Side-chain swaps in an antibody Fv against 50S ribosomal protein L7

The binder covers a surface of 50S ribosomal protein L7, from the Terrabacteria group, formed by the helical end of the sequence shown and a neighbouring strand and loops. Alanines and phenylalanine lie there among charged side chains. None of these binders has been made or tested, so all structures and binding effects are predictions.

Target: MSKHVPERMCVACRRRRPKGELLRLLLTTAGVEIDPTGKKPGRGAYVCKDSPECWEEKKLRRFAKGQAKALSEALRAFFA

Starting Fv: VH: EVQLQQSGPVLVKPGASVKISCKASGYDFTDSYSHWVRQSNGKSLEWIGRIHTGSGITSYKHNFKDKASLTVDKSSSTAYMELHSLTSEDSAVYYCARGWTRYWGQGTTLTVSS VL: QAVVTQESALTTSPGETVTLTCRSSTGAVTSDDYPNWVQEKPDHLFTGLIAGTSYRYPGVPARFSGSLIGDKAALTITGAQTEDEAIYFCALQHNPLSVFGGGTKLTVL

Predicted structure:
Amino acid sequence: MSKHVPERMCVACRRRRPKGELLRLLLTTAGVEIDPTGKKPGRGAYVCKDSPECWEEKKLRRFAKGQAKALSEALRAFFA
Amino acid sequence: EVQLQQSGPVLVKPGASVKISCKASGYDFTDSYSHWVRQSNGKSLEWIGRIHTGSGITSYKHNFKDKASLTVDKSSSTAYMELHSLTSEDSAVYYCARGWTRYWGQGTTLTVSS
Amino acid sequence: QAVVTQESALTTSPGETVTLTCRSSTGAVTSDDYPNWVQEKPDHLFTGLIAGTSYRYPGVPARFSGSLIGDKAALTITGAQTEDEAIYFCALQHNPLSVFGGGTKLTVL
Repeated sequence: MSKHVPERMCVACRRRRPKGELLRLLLTTAGVEIDPTGKKPGRGAYVCKDSPECWEEKKLRRFAKGQAKALSEALRAFFA
Repeated sequence: EVQLQQSGPVLVKPGASVKISCKASGYDFTDSYSHWVRQSNGKSLEWIGRIHTGSGITSYKHNFKDKASLTVDKSSSTAYMELHSLTSEDSAVYYCARGWTRYWGQGTTLTVSS
Repeated sequence: QAVVTQESALTTSPGETVTLTCRSSTGAVTSDDYPNWVQEKPDHLFTGLIAGTSYRYPGVPARFSGSLIGDKAALTITGAQTEDEAIYFCALQHNPLSVFGGGTKLTVL
């Protein structure tokens, strides 16, 4: 059986990409978490792993609103 | 659950080389850096360098570029640090870290004694 | 090479608010330095707390918060608890290089 690679949309650049090229973000009542396991329960969102411009605060504002600066900093730290 | 498991403590003589391993689980490590840090005398932390686990690209603090060599085995999700030409001043606890400072290994104690 | 300076030791009491600071020899600490905070507990147990200026990692108690105060990065513990007794390191990044501070020993009495 051939493997299916599902696609997801990056919340920053809005391109659809294979899921493996994206980092999962978990939406919680306390805010947005980085989910590097990809396995935590809950609603997921996705951001590009290989595009630092997708980690910019302004690109994240529509998605993260008031948490965009904190998420930008966390993504840059995660990928450092 | 993310875990970083390091190889066990090492006792060697001056002049030797050693290779410390850091096996990652519960985390896809092909698109991030593995960092290496040492702690001397139970207090100060020195960043040694990092390796991108996908590309193999390395960066080192200047004083470690001839001391440390970083490699990755993608198939086993294991990062390695080889330390060369050891002296007693290299005695320390060595850590791997991922997500920069988010996830840490348990440390590997290196003792260099004549 | 940048030097990152922290208070060597601070003492607080349960329920008090304490702020640890992180200064860079090269100038003011900004969000572009990506100040991170790490806790070391006995037996070499290192736990990441704060990423960048203020992002708290999942599972870290809400009493921990990160900020910039003046020219420094800061870690504030609001309502300190006895289990918060630990050594706290800040780390700055000037890509690709990382620099750790000397650590602050926090005592909770």

Numbering is sequential along each chain. Binder residues are marked VH or VL, and unmarked residues are the target's. Each variant is built on and compared with the reference, the best design so far, which is initially the starting Fv.

1. This variant carries VL serine 98 to tryptophan and is predicted to roughly match the reference. The serine has no lasting contact with the target, and the much larger indole only grazes Ala80. The swap is not kept.

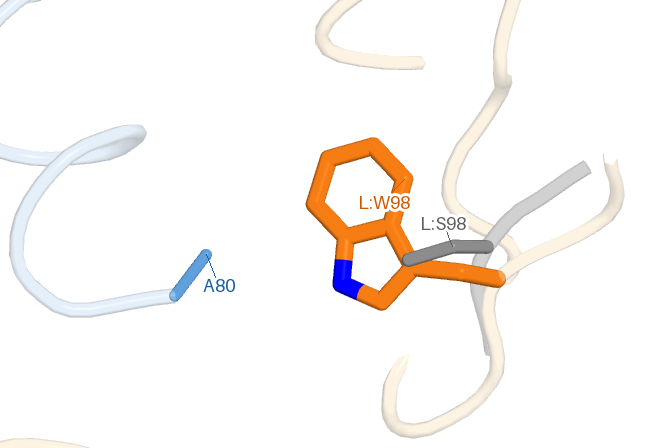
VL serine 98 to tryptophan beside Ala80, with the old side chain gray, the new one orange and the target blue. Each close-up shows one of several predicted models, with close polar atoms joined by dashes; the text follows the consensus of the predictions, so the two can differ.

2. With VH histidine 35 to phenylalanine, predicted binding weakens. The histidine in CDR-H1 hydrogen-bonds to the backbone of Ala80, which a phenyl ring cannot do. That loss may be why the variant has no reliable placement on the target.

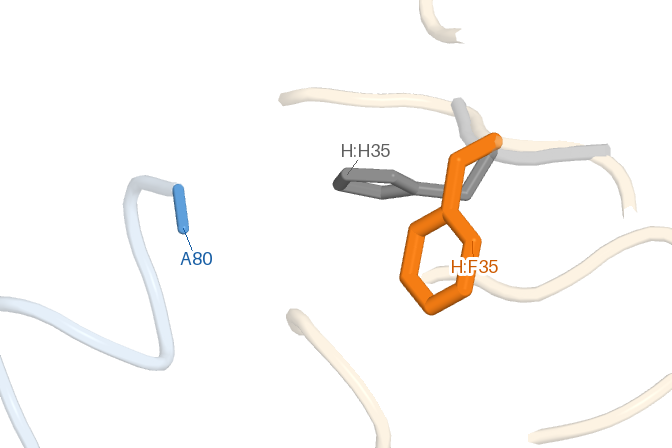
VH histidine 35 to phenylalanine near Ala80, overlaid on the earlier pose.

3. According to the structural model, VL tyrosine 55 to phenylalanine decreases binding and leaves the pose uncertain. The tyrosine in CDR-L2 rests against Ala70 and Ala74. Phenylalanine keeps the ring, so the hydroxyl appears to matter, although these contacts do not show why.

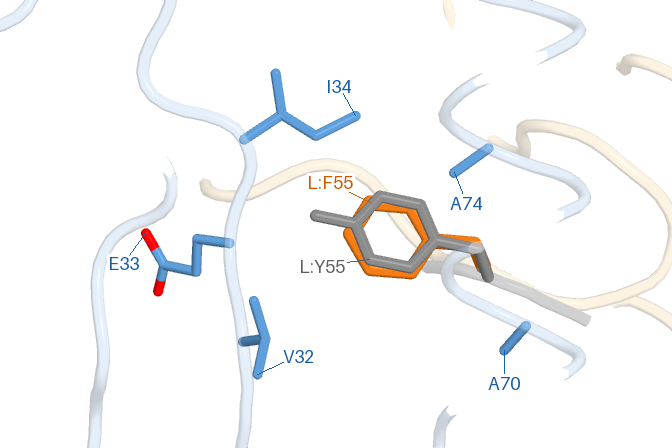
VL tyrosine 55 to phenylalanine with Val32, Glu33, Ile34, Ala70 and Ala74.

4. For VH tyrosine 103 to aspartate, VL glycine 52 to aspartate and VL threonine 53 to glutamate together, predicted affinity is compromised. In the reference, the tyrosine lies against Pro36, the glycine skims Glu73 and Ala77, and the threonine hydrogen-bonds to Glu73. No dependable pose emerges. New acids beside Glu73 could repel it, but no single swap can be blamed.

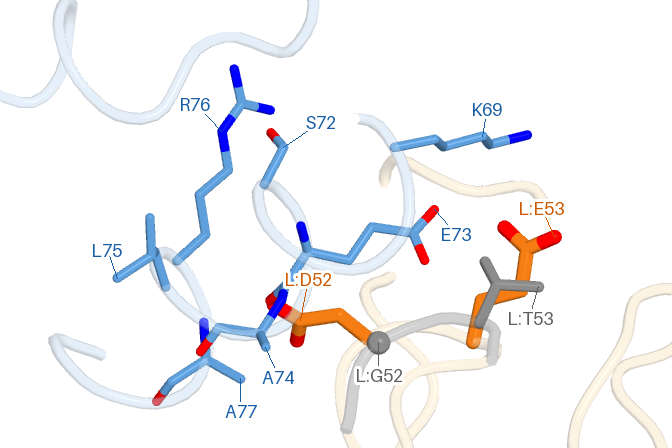
VL glycine 52 to aspartate and threonine 53 to glutamate near Glu73 and Ala77, overlaid on the earlier pose.

5. With VH tyrosine 27 to leucine in place, the binder's grip is expected to stay about the same. The tyrosine meets Pro36 and Phe78, whereas leucine keeps no steady contact, and VH Tyr103 also leaves Pro36. This packing seems dispensable, but the swap brings no gain and is dropped.

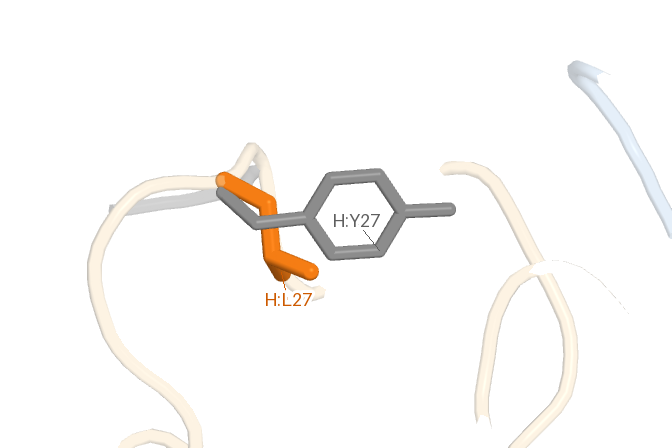
VH tyrosine 27 to leucine, with the old binder overlaid on the new pose.

6. Carrying VH aspartate 31 to glutamine, VH tyrosine 33 to valine and VL threonine 53 to lysine, this variant is predicted to underperform the reference. The original residues supply, respectively, a salt bridge to Lys49, packing against Ala80 and hydrogen bonds to Glu73. Lysine might suit that glutamate, yet the combination cannot be placed reliably, and the individual effects are unresolved.

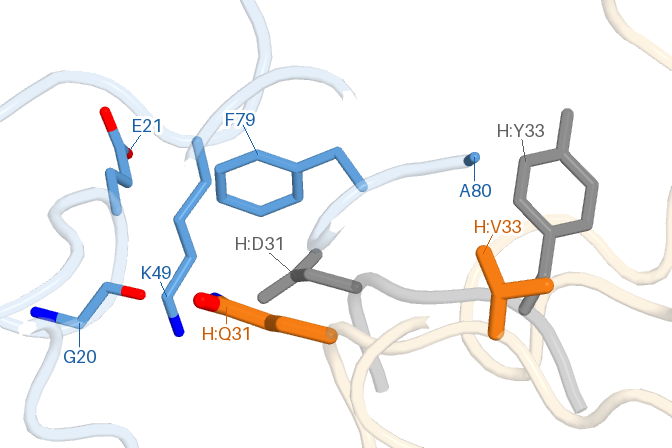
VH aspartate 31 to glutamine and tyrosine 33 to valine near Lys49 and Ala80, overlaid on the earlier pose.

7. With VL tyrosine 55 to threonine, computed binding weakens, and the pose is again doubtful. Threonine has a hydroxyl but lacks the ring that covers Ala70 and Ala74. Together with variant 3, this suggests that the position needs both the ring and the hydroxyl at its tip.

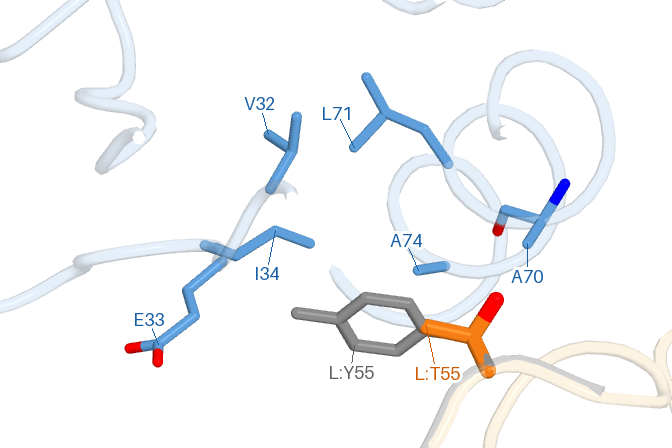
VL tyrosine 55 to threonine near Val32, Ile34, Ala70 and Ala74, overlaid on the earlier pose.

8. In the model, VL asparagine 36 to leucine leaves binding essentially unaffected. Both side chains only brush Ala77, so polarity seems to count for little here. VH His35 gains packing against Ala80 without evident benefit, and the reference stands.

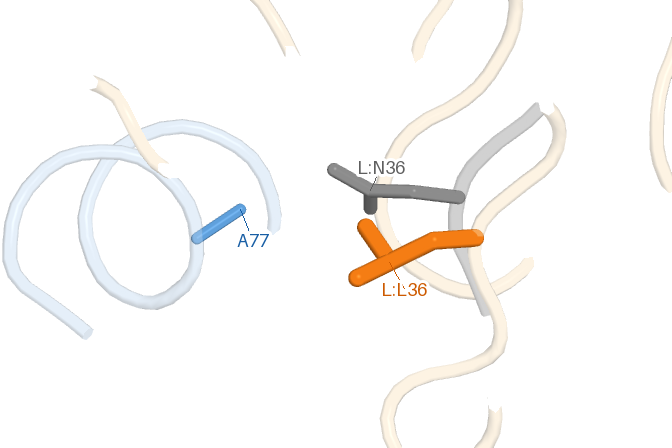
VL asparagine 36 to leucine beside Ala77.

9. For VH glycine 26 to tyrosine, VH glycine 99 to valine and VL proline 58 to tyrosine, predicted affinity is reduced. In the reference, VH Gly26 grazes Thr37, VH Gly99 skims Ala77 and Phe78, and the proline rests on Glu33. Added bulk or altered loop shape could explain the lack of a trustworthy pose, but the swaps cannot be separated.

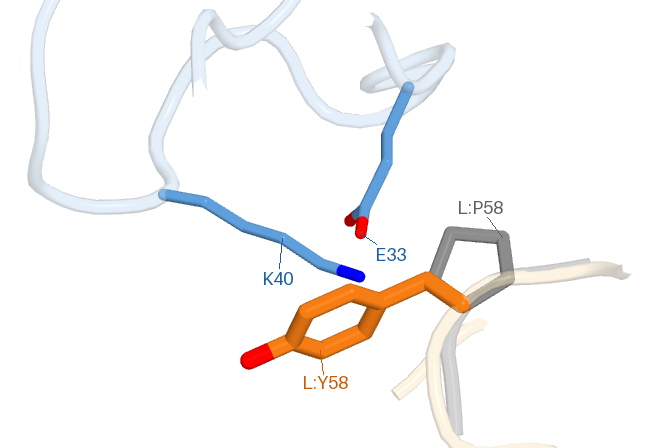
VL proline 58 to tyrosine with Glu33 and Lys40.

10. Provided VL glutamine 93 to leucine is present, the binder's hold is expected to tighten greatly. The glutamine in CDR-L3 hardly reaches Ala80, whereas leucine settles against it, and a nonpolar partner plausibly suits the alanine methyl group better than an amide. Elsewhere, VL Ser54 gains a hydrogen bond to Glu73, and VH Arg102 no longer sits near the like charge of Lys40. This variant becomes the reference.

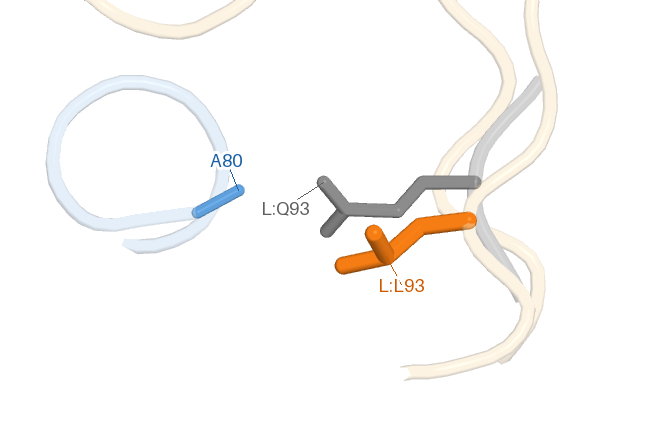
VL glutamine 93 to leucine beside Ala80.

11. This variant carries VH tryptophan 100 to glycine and is predicted to fall far short of the new reference. The indole in CDR-H3 covers Ala77 and Ala80. Glycine makes a backbone-to-backbone hydrogen bond with Ala77 instead, and VL Leu93 loses its packing against Ala80. The new bond apparently cannot repay the lost nonpolar contact.

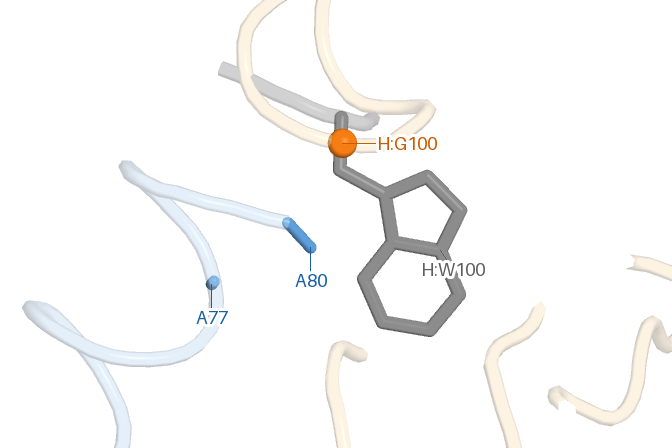
VH tryptophan 100 to glycine with Ala77 and Ala80.

12. With VL serine 98 to tryptophan, now alongside VL Leu93, predicted binding weakens sharply. The serine has no stable contact to lose, yet the pose becomes unreliable. The swap is neutral in variant 1, so the indole may now be crowded by the arrangement of VL Leu93 and VH Trp100 around Ala80.

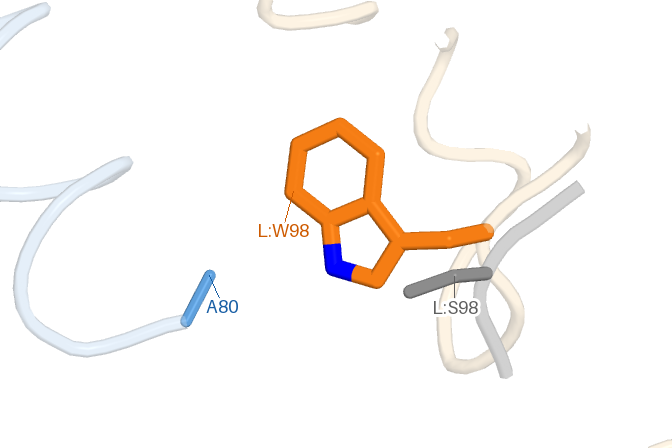
VL serine 98 to tryptophan near Ala80.

13. According to the model, VH threonine 101 to leucine greatly decreases binding. The threonine makes no persistent target contact and the variant has no dependable pose, so contacts do not explain the result. The threonine may help shape CDR-H3.

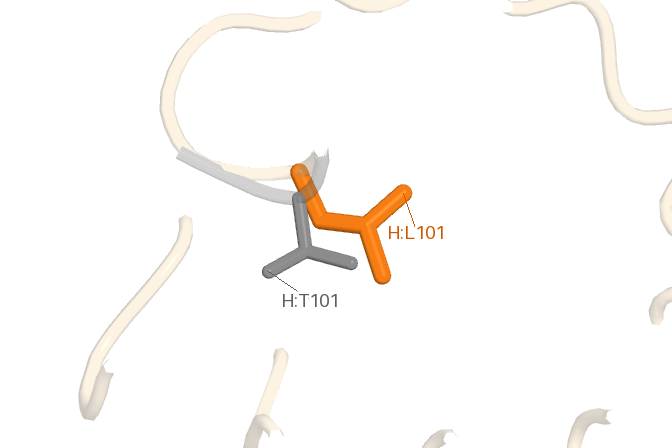
VH threonine 101 to leucine.

14. For VH tryptophan 100 to glycine, VL tyrosine 34 to leucine and VL serine 98 to tryptophan together, predicted affinity is much improved. The glycine gives up packing against Ala77 and Ala80 but forms a backbone-to-backbone hydrogen bond with Phe78, while the new VL Trp98 covers Ala77. VL Leu34 lies against Glu73 and Arg76, where the tyrosine both contacted and hydrogen-bonded to Arg76. VL Asp32 gains a salt bridge to Arg76, VL Ala51 meets Ala74, and VH Arg102 hydrogen-bonds to the Ile34 backbone, although VL Ser54 releases Glu73. The glycine and tryptophan swaps are each strongly unfavorable alone on this reference, which suggests that removing one indole makes room for the other. The leucine's share is not isolated. All three swaps pass into the new reference.

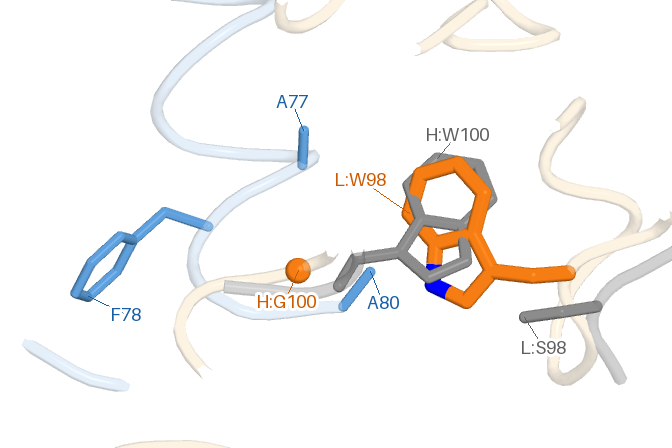
VH tryptophan 100 to glycine and VL serine 98 to tryptophan with Ala77, Phe78 and Ala80.

15. Given VH arginine 102 to glutamine, VL alanine 51 to glutamine and VL tyrosine 55 to glycine, the hold is expected to loosen greatly. In the reference, the arginine hydrogen-bonds to the Ile34 backbone, and the framework alanine sits against Ala74. The tyrosine also touches Ala74 and now hydrogen-bonds to the backbone of Val32 and Ile34. Disturbing both strand and helix contacts may explain why no reliable pose remains.

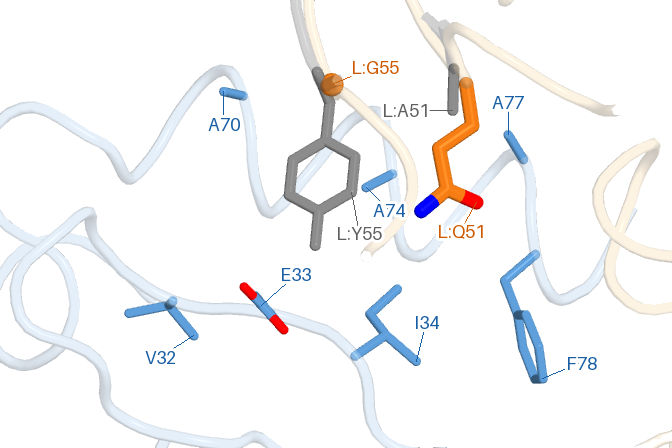
VL tyrosine 55 to glycine and alanine 51 to glutamine near Val32, Ile34, Ala74 and Phe78.

16. Carrying VH glycine 100 to tryptophan, VH arginine 102 to glycine and VL tyrosine 55 to phenylalanine, this variant is predicted to underperform the reference. The restored indole merely grazes Ala77 and Phe78, without the backbone bond, and VH Gly102 loses the link to Ile34. The phenylalanine lies against Val32, Glu33, Ile34, Ala70, Leu71 and Ala74 but offers no hydrogen bond. VL Pro58 also leaves Glu33, and VL Leu93 leaves Ala80. Broader packing by the ring apparently does not offset the combined losses.

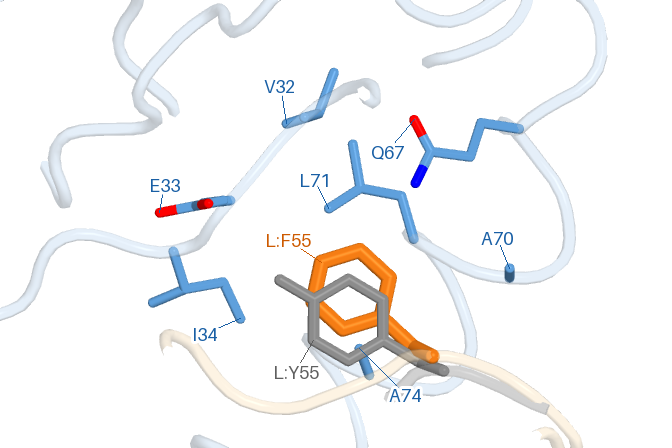
VL tyrosine 55 to phenylalanine with Val32, Glu33, Ile34, Ala70, Leu71 and Ala74.

17. With VL leucine 34 to aspartate, predicted binding weakens markedly. Aspartate forms a salt bridge to Arg76, but VL Asp32 loses its own, and the leucine's packing against Glu73 and Arg76 disappears. VL Ala51 leaves Ala74, VL Tyr55 loses its bond to Val32, and VH Arg102 again nears Lys40. The swap seems to trade one salt bridge for another at the expense of the surrounding fit.

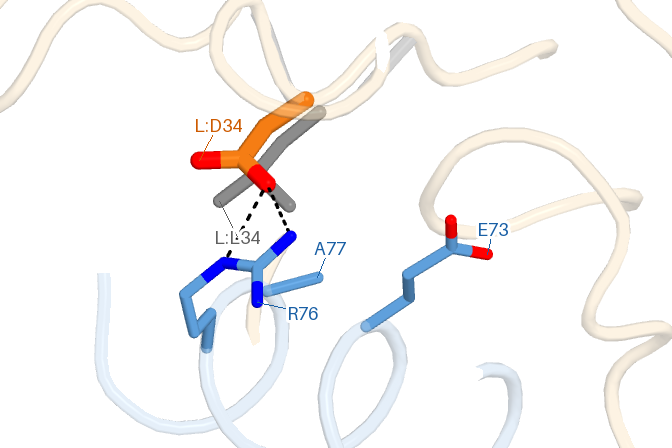
VL leucine 34 to aspartate with Glu73, Arg76 and Ala77.

The best design is variant 14, with VH Gly100 and VL Leu34, Leu93 and Trp98. Its interface is modelled with confidence, and it is predicted to bind far better than the starting Fv.

Final Fv: VH: EVQLQQSGPVLVKPGASVKISCKASGYDFTDSYSHWVRQSNGKSLEWIGRIHTGSGITSYKHNFKDKASLTVDKSSSTAYMELHSLTSEDSAVYYCARGGTRYWGQGTTLTVSS VL: QAVVTQESALTTSPGETVTLTCRSSTGAVTSDDLPNWVQEKPDHLFTGLIAGTSYRYPGVPARFSGSLIGDKAALTITGAQTEDEAIYFCALLHNPLWVFGGGTKLTVL

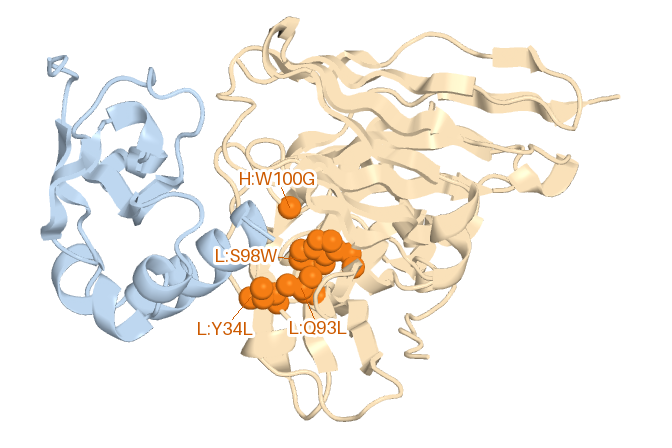
The final complex, with the target pale blue, the binder pale orange and the changed side chains as orange spheres.

The predictions favor nonpolar cover for the target's last alanines: VL Leu93 on Ala80, and VL Trp98 on Ala77 when accompanied by VH Gly100 and VL Leu34. They also favor side chains that hydrogen-bond to exposed backbone, namely VH His35 at Ala80 and VL Tyr55 at Val32 and Ile34. VH Arg102 at Ile34, VL Thr53 at Glu73, and the acids VH Asp28 and Asp31 at Lys49 and VL Asp32 at Arg76 complete the main polar contacts, though none is tested alone.

The predictions disfavor losing the ring or hydroxyl of VL Tyr55, replacing VH Thr101 with leucine, and adding acid near Glu73, even when it can pair with Arg76. With VL Leu93 present, they favor one tryptophan between VH position 100 and VL position 98, and disfavor having both or neither.